# Designing an antibody against a HicB family antitoxin

The target is a type II toxin-antitoxin system HicB family antitoxin from an Acidimicrobiia bacterium, possibly a single domain of it. The site in question spans helix, strand and loop, with both hydrophobic and charged side chains.

Target sequence: MSLTPDTKAQPSVSDTHHLTVVRSDRWWAIKADNLPGCHSQAKRRAKIKSTARDAIAMWFDADKSEVGPLVVTFTNQGAPQKKNEPTKPSHNPKP

Starting antibody Fv: VH: QVQLQESGPGLVAPSQSLSITCTVSGFSLTSRIVNWVRQPPGKGLEWLGMIWFDGDTYYNSALKSRLSISKDNSKSQVFLKMNSLHTDDTARYYCARLFKYSLKYWGQGTTLTVSS VL: DIVLTQSPASLSASVGETVTITCRASGNIYGNLAWYQQKQGKSPQLLVYSASTLADGVPSRFSGSGSGTQYSLKINSLQPEDFGSYYCQHLPINLLTFGGGTKLEIK

The predicted pose of the binder on its target:
Amino acid sequence: MSLTPDTKAQPSVSDTHHLTVVRSDRWWAIKADNLPGCHSQAKRRAKIKSTARDAIAMWFDADKSEVGPLVVTFTNQGAPQKKNEPTKPSHNPKP
Amino acid sequence: QVQLQESGPGLVAPSQSLSITCTVSGFSLTSRIVNWVRQPPGKGLEWLGMIWFDGDTYYNSALKSRLSISKDNSKSQVFLKMNSLHTDDTARYYCARLFKYSLKYWGQGTTLTVSS
Amino acid sequence: DIVLTQSPASLSASVGETVTITCRASGNIYGNLAWYQQKQGKSPQLLVYSASTLADGVPSRFSGSGSGTQYSLKINSLQPEDFGSYYCQHLPINLLTFGGGTKLEIK
């Protein structure tokens, strides 16, 4: 039991939670970066944040309204900076 | 010490309605999620639905049209209602508290028999 | 919806043997898998959550493993009290699903 104690700060439900999101087959796979085992998936891109909020609430055994802000990072694997804004030619590219 | 205990009518006729009560102690329904699960004789476990501390409910899609889960926080009670019973609804009914995506705390279950 | 398929459906083994029960998911469940033991006439008891974390009070002869779509529960050195049914379970958010179960009989 012991503990090594946790020398890392323990996460709190009200912290800002960072999500890594990857398209996997026909789902958006969602990982809450600092919460071990807090993985979820959403079928539609628009549902990513609400799905993650539910998963984080369940991880903490807490109410969904207590979950802090969510920051989403989409990753394409292999390219660290592809999520940045495009260099423009004339107007915004389409997603 | 977390405890859950189910109570229900035991025997009900087909086409009638079921009402089962889960009485909890050792935690508050305002801070925890409770689930309902049933098990027909000799068969596996079937999840029925859950109620979140804020009252949101979610149901097994195959049974959703017949199920209603509600609670009374001040009495520490969660209620399962099921309409239009058939003999296939004969089962042992459990309530259980959610813990990290799993069901750590279970009641002893109460048996419902649906028979003419 | 995710479907969990357990194998084998039933299994006989002797005290002292090591057995493995498997649970296959129809899609990636990212380690969100629990295992339960149910002895005849009793409520299910949580053995493992998050694929590999042993619940409090569970003997160390039980272990869970797996990732992706393939998960296993291993029981080393079977004891007479280990007979019963075993279920895997996944909760993707607000829809909980059980596997079909594995009945373990001790010779």

All structures and binding effects here are computed, and none has been measured. Binder residues carry H: or L: for the heavy or light chain, and target residues have no prefix. Numbering runs sequentially along each chain. Each step alters the running best, initially the starting Fv.

## Step 1: H:D54N and L:L91M

If H:D54N and L:L91M are adopted, are they worth keeping?

Prediction: Yes, modelled binding improves, and both are carried forward.

The starting Fv cannot be placed reliably on the target, but this variant can. L:Met91 in CDR-L3 rests against the helical Met58, while H:Asn54 in CDR-H2 only grazes Lys64. Pairing flexible, hydrophobic methionines plausibly helps, though neither change is tested alone.

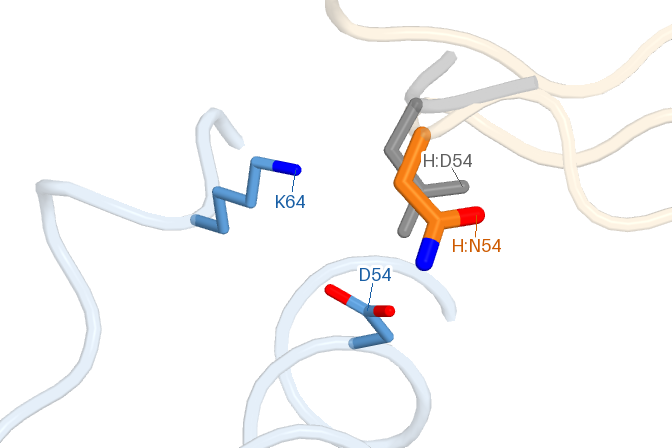
H:D54N near target Asp54 and Lys64, with the old side chain gray, the new one orange and target residues blue. These views use one predicted model apiece and draw its polar contacts as dashes; a bond that most other predictions lack is treated as absent in the text.

## Step 2: L:N32Q

Assuming the L:N32Q variant is built, does it beat the running best?

Prediction: Probably not; their computed binding is about even.

In CDR-L1, L:Asn32 brushes Gly37. With the longer glutamine, the pose shifts and the position has no lasting contact, so little seems at stake. Asparagine stays.

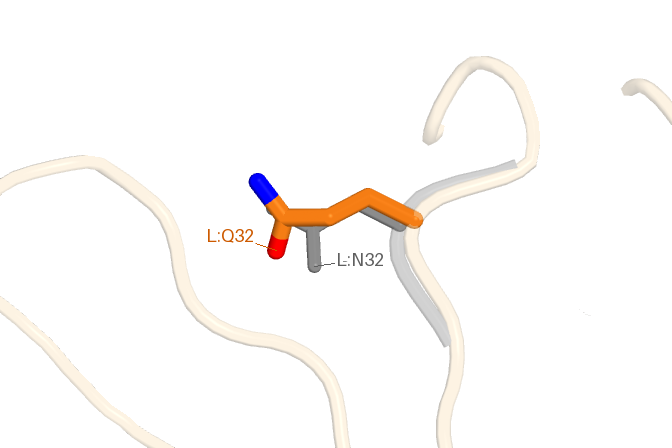
L:N32Q, with no target residue near enough to draw.

## Step 3: H:Y101S and L:I93Y

How does predicted affinity respond to H:Y101S with L:I93Y?

Prediction: It falls sharply, and neither is kept.

H:Tyr101 in CDR-H3 lies against Cys38, Met58 and Trp59 and hydrogen-bonds to the Ala55 backbone. L:Ile93 in CDR-L3 touches His39, Ser40 and Ala55. The variant has no dependable pose. Serine may leave a hollow, tyrosine may crowd its neighbours, or both.

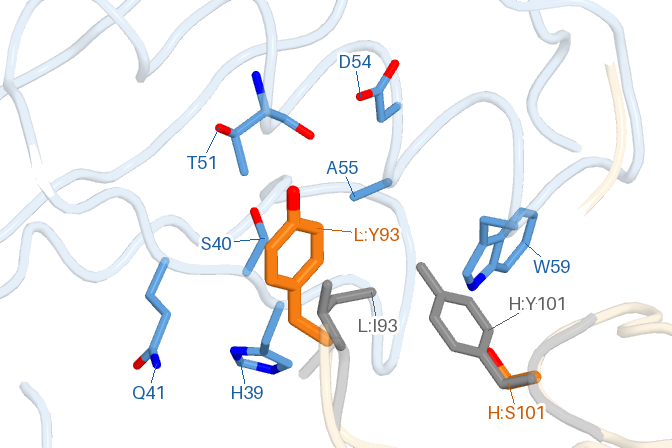
L:I93Y and H:Y101S laid onto the earlier pose, near target His39, Ser40, Ala55 and Trp59.

## Step 4: H:I33T

Does H:I33T favour binding or disfavour it?

Prediction: Neither, it seems; modelled binding holds, and isoleucine stays.

H:Ile33 in CDR-H1 leans on Met58, a contact the smaller threonine gives up. As the pose shifts, H:Phe53 leaves Asp54 and H:Phe99 leaves Asp61, but L:Ser50 gains a hydrogen bond to the Pro36 backbone. Gains and losses may cancel.

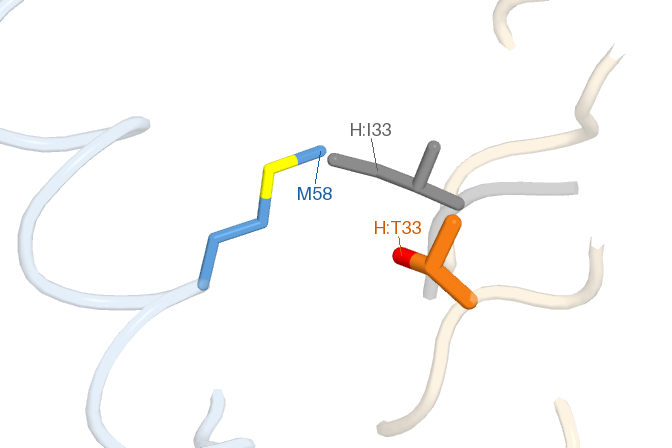
H:I33T beside target Met58.

## Step 5: H:F53I, H:K100A and L:Y30W

What happens to affinity when H:F53I, H:K100A and L:Y30W are introduced?

Prediction: Computed affinity falls, so the changes are dropped.

Beforehand, H:Phe53 in CDR-H2 meets Asp54, H:Lys100 in CDR-H3 skims Met58, Trp59 and Phe60, and L:Tyr30 in CDR-L1 rests on His39. Afterwards the binder's placement is uncertain, and no single change can be blamed.

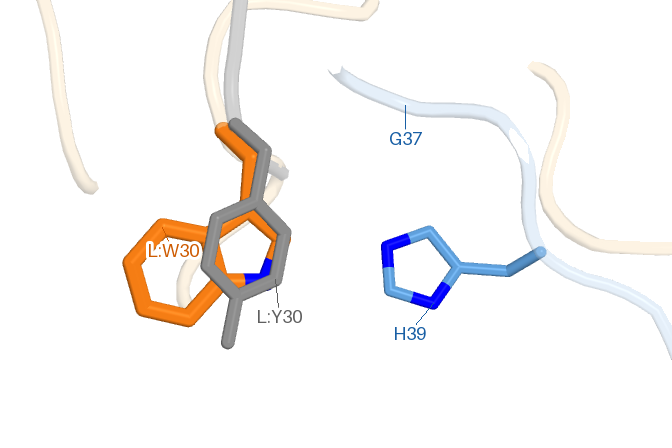
L:Y30W laid onto the earlier pose, near target Gly37 and His39.

## Step 6: H:F53I, H:R97Q and H:Y101W

Do H:F53I, H:R97Q and H:Y101W reduce binding?

Prediction: Yes, they are expected to, and none is kept.

Neutral glutamine cannot reproduce the salt bridge from H:Arg97 in CDR-H3 to Asp61. Tryptophan lacks the hydroxyl of H:Tyr101, and isoleucine removes the ring beside Asp54. Any of these could matter, but no reliable pose emerges.

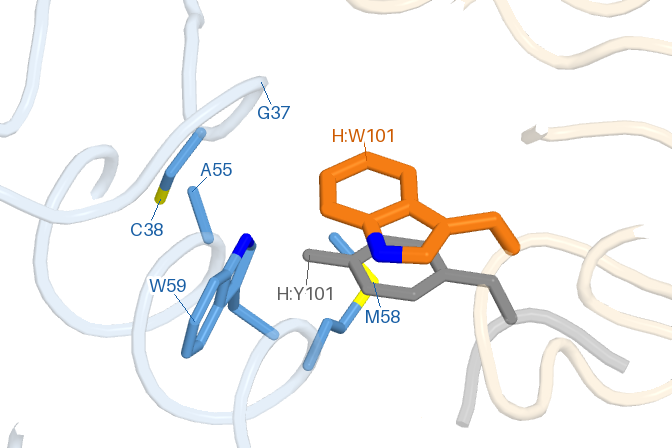
H:Y101W among target Cys38, Ala55, Met58 and Trp59.

## Step 7: H:L98K

If H:L98K is adopted, does it earn its place?

Prediction: Yes, predicted binding improves, giving a new running best.

H:Leu98 in CDR-H3 simply sits against Met58. Lysine preserves that contact, hydrogen-bonds to the Met58 backbone and forms a salt bridge with Asp61. A hydrocarbon stem with a positive tip seems well suited to a methionine beside an acid. The pose shifts too: H:Arg32 loses its own bridge to Asp61, and H:Phe53 moves from Asp54 to Ala62 and Asp63.

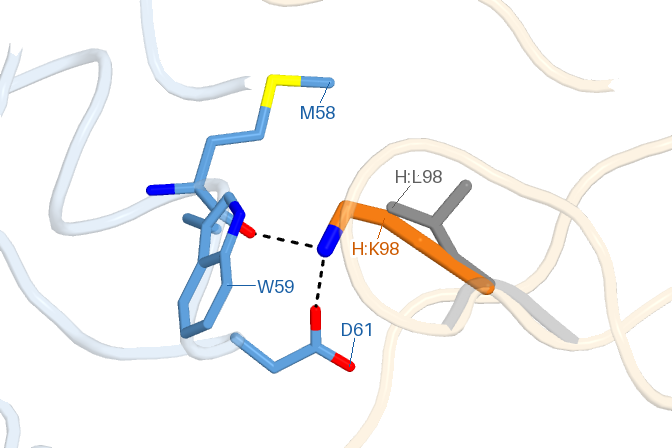
H:L98K with target Met58, Trp59 and Asp61.

## Step 8: L:P92F and L:I93A

Would a variant with L:P92F and L:I93A outdo the running best?

Prediction: Most likely, yes; modelled binding improves, and both are kept.

In CDR-L3, L:Pro92 hardly reaches Met58, whereas phenylalanine covers the strand residues His39, Ser40 and Gln41. L:Ile93 spans Ser40 and the helix, while alanine only brushes Ser40. In the shifted pose, H:Trp52 gains Asp54 and Ala57, and H:Ile33 returns to Met58. Shrinking one side chain may make room for the other, although their effects are not separated.

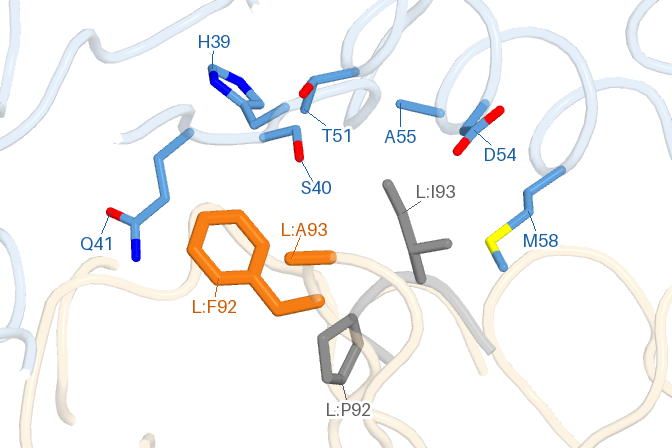
L:P92F and L:I93A near target His39, Ser40, Gln41 and Met58.

## Step 9: H:I33S and L:Y30G

Which way does predicted affinity move with H:I33S and L:Y30G?

Prediction: It falls, and the running best stands.

H:Ser33 trades packing against Met58 for a hydrogen bond to Asp61, and L:Gly30 retains only a trace of tyrosine's contact with His39. The pose shifts, breaking the salt bridge from H:Asp56 to Lys64. The new contacts apparently fail to repay these losses.

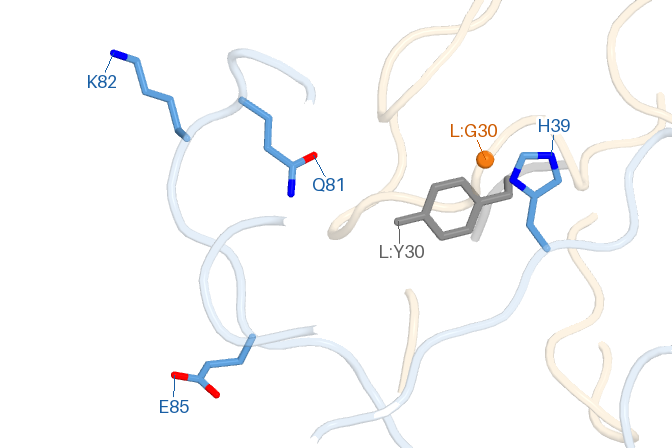
L:Y30G with target His39, Gln81, Lys82 and Glu85.

## Step 10: L:Y30N

Does L:Y30N work for binding or against it?

Prediction: Strongly against it in the model, so tyrosine stays.

Asparagine gives up the packing against His39, touches Lys31 and makes a backbone-to-backbone hydrogen bond with Gly37. Its neighbours also gain hydrogen bonds as the pose shifts. The tyrosine ring may be valuable, but the contacts do not explain so large a drop.

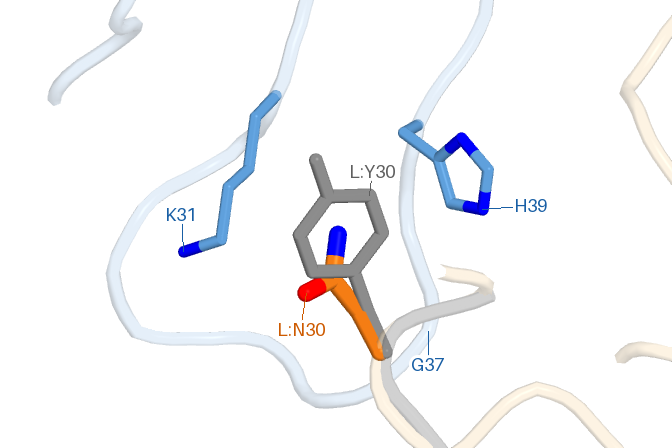
L:Y30N with target Lys31, Gly37 and His39.

## Step 11: L:Y30T, L:N32Y and L:N94F

What becomes of affinity when L:Y30T, L:N32Y and L:N94F enter the binder?

Prediction: Computed affinity falls steeply, and all are discarded.

These changes remove the ring beside His39, add bulk near Gly37 and replace L:Asn94 in CDR-L3, which touches Met58 and hydrogen-bonds to Asp54. A phenyl ring cannot donate that bond. Without a trustworthy pose, the cause remains open.

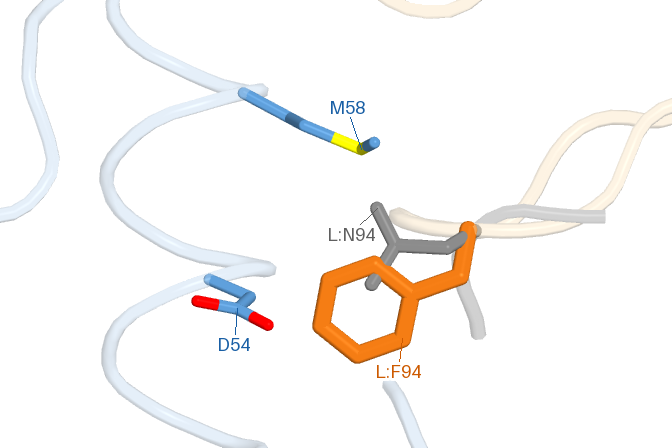
L:N94F laid onto the earlier pose, beside target Asp54 and Met58.

## Step 12: H:Y101L

Does H:Y101L weaken binding?

Prediction: Yes, modelled binding is far weaker, and the running best stands.

Leucine keeps the contact with Met58 but loses Cys38, Trp59 and the hydrogen bond to the Ala55 backbone. The pose shifts, also breaking hydrogen bonds from H:Lys100 to the Trp59 backbone and from L:Asn94 to Asp54. In this design, tyrosine appears to support contacts beyond its own.

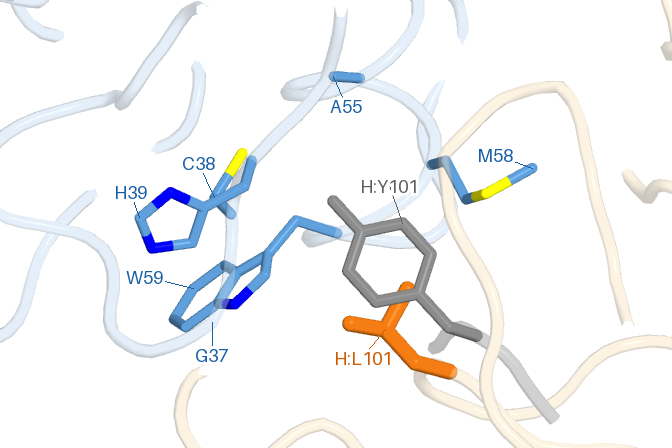
H:Y101L among target Cys38, Ala55, Met58 and Trp59.

## Step 13: H:Y101S

If H:Y101S is adopted alone, is it worth keeping?

Prediction: No, expected binding declines greatly.

Serine offers a hydroxyl but probably cannot reach Ala55 or fill the space beside Cys38, Met58 and Trp59. The binder no longer has a credible placement, which suggests this change also contributes to the loss in step 3.

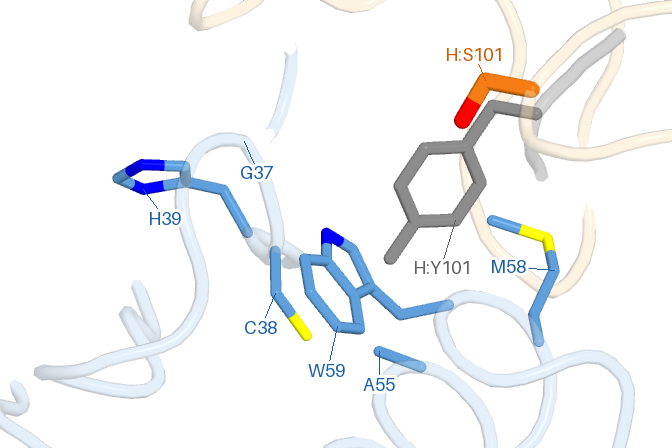
H:Y101S among target Cys38, Ala55, Met58 and Trp59.

## Step 14: H:F53S

Supposing H:F53S is built, does it bind better than the running best?

Prediction: Most likely, yes; computed binding improves, and serine is carried forward.

H:Phe53 lies against the loop residues Ala62 and Asp63. Serine instead hydrogen-bonds to Asp63, and a small polar group plausibly suits that acid better than a hydrophobic ring. Elsewhere, L:Asn32 gains a hydrogen bond to the His39 backbone.

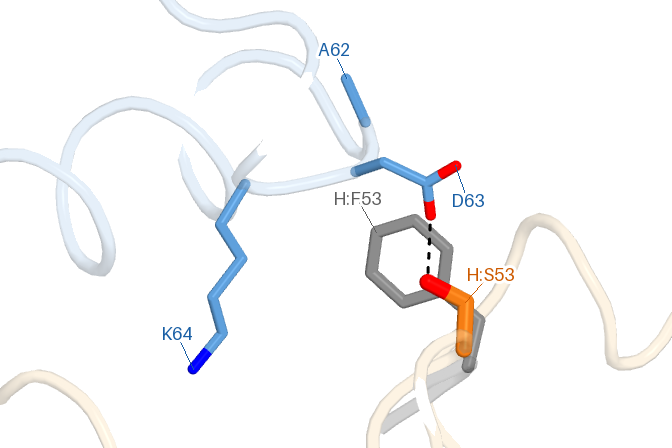
H:F53S with target Ala62, Asp63 and Lys64.

## Step 15: H:F99Q, H:Y101L and L:Y30N

How do H:F99Q, H:Y101L and L:Y30N alter predicted affinity?

Prediction: It falls, so this combination is set aside.

In CDR-H3, H:Gln99 grazes Asp61 just as phenylalanine does, while H:Leu101 lies against Gly37 and Trp59, without tyrosine's bond to Ala55. L:Asn30 contacts Lys31, Gly37 and His39. H:Ser53 loses its hydrogen bond to Asp63, which may contribute to the decline.

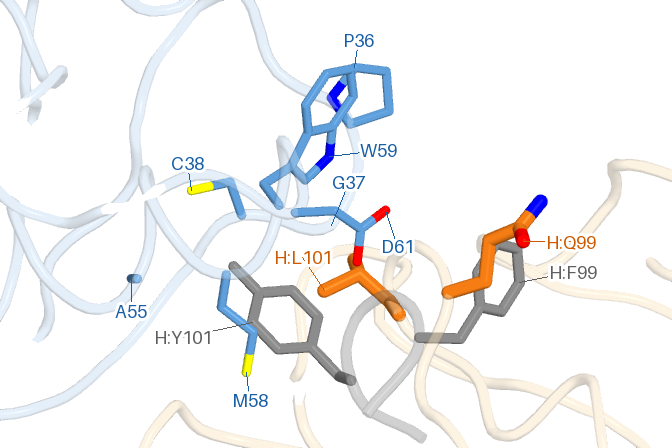
H:Y101L and H:F99Q near target Gly37, Met58, Trp59 and Asp61.

## Step 16: H:F99Q, H:Y101L and H:K104D

Do H:F99Q, H:Y101L and H:K104D favour binding or disfavour it?

Prediction: They favour it in the model, and all join the running best.

H:Gln99 again grazes Asp61, and H:Leu101 keeps Trp59 while exchanging Cys38, Ala55 and Met58 for Gly37. Neither H:Lys104 nor H:Asp104, also in CDR-H3, steadily contacts the target. H:Ile33 and H:Met50 leave Met58, but L:Ile29 gains His39, and L:Tyr30 gains Lys31 and a backbone hydrogen bond with Gly37.

Relative to step 15, this variant retains L:Tyr30 and adds H:K104D, so either or both could explain the reversal. Whether leucine is tolerated seems to depend on its surroundings.

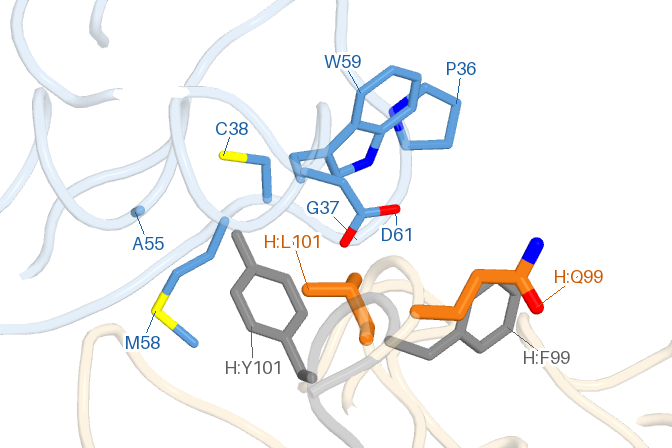
H:Y101L and H:F99Q with target Gly37, Cys38, Trp59 and Asp61.

## Step 17: H:K98Y

What happens to affinity when H:K98Y is introduced?

Prediction: Modelled affinity falls sharply, so lysine stays.

Tyrosine still touches Met58 but loses the hydrogen bond to its backbone and the salt bridge with Asp61, and the pose shifts. Leucine, lysine and tyrosine all pack here, so the charged tip is probably what sets lysine apart.

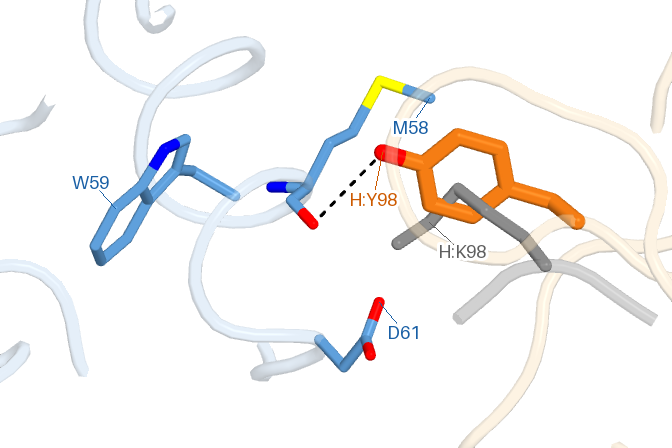
H:K98Y with target Met58, Trp59 and Asp61.

## Step 18: H:N54V

Does H:N54V reduce binding?

Prediction: Yes, predicted binding drops greatly, and asparagine stays.

H:Asn54 only skims Lys64, whereas valine presses a nonpolar group against Asp63. Nearby, H:Trp52 and H:Tyr58 lose their contacts with Lys64. The branched side chain may disturb CDR-H2 or suit the acid poorly.

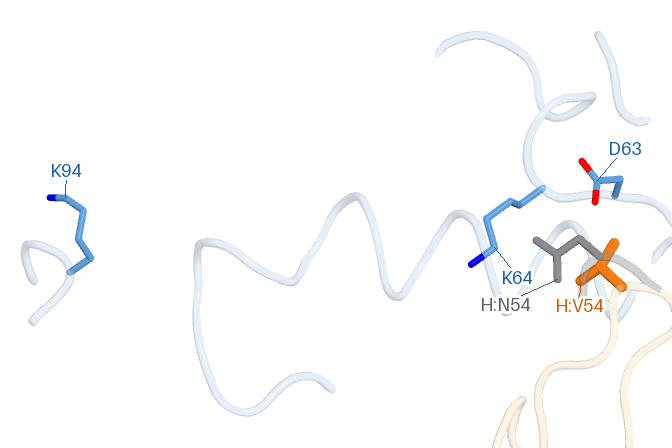
H:N54V with target Asp63, Lys64 and Lys94.

## What this target wants

The overall best is the design from step 16, with a confidently modelled interface and far better predicted binding than the start.

Final sequence: VH: QVQLQESGPGLVAPSQSLSITCTVSGFSLTSRIVNWVRQPPGKGLEWLGMIWSNGDTYYNSALKSRLSISKDNSKSQVFLKMNSLHTDDTARYYCARKQKLSLDYWGQGTTLTVSS VL: DIVLTQSPASLSASVGETVTITCRASGNIYGNLAWYQQKQGKSPQLLVYSASTLADGVPSRFSGSGSGTQYSLKINSLQPEDFGSYYCQHMFANLLTFGGGTKLEIK

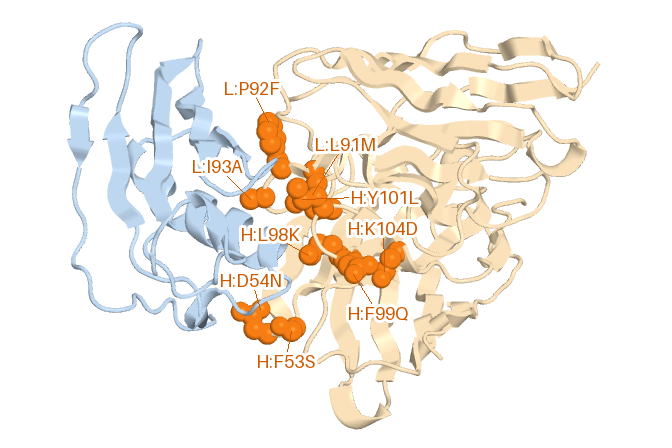
The final complex, with the target pale blue, the binder pale orange and side chains that differ from the start as orange spheres.

The predictions favour hydrophobic packing around Met58, supplied by H:Trp52, L:Met91 and the stem of H:Lys98, with polar partners for the surrounding charges. Single changes support H:Lys98 at Asp61 and the small H:Ser53 at Asp63. H:Asp56 and H:Tyr58 engage Lys64, and L:Asn94 hydrogen-bonds to Asp54.

Along the His39 strand, they favour the aromatic L:Tyr30 and L:Phe92, the latter tested only alongside the small L:Ala93. Beside Trp59, they favour a substantial side chain at H:101, with leucine succeeding only in company with H:F99Q and H:K104D.

They argue against serine at H:101, tyrosine at H:98, valine at H:54 and shrinking L:Tyr30. New hydrogen bonds do not guarantee better predicted binding, and a residue that scarcely meets the target can still matter.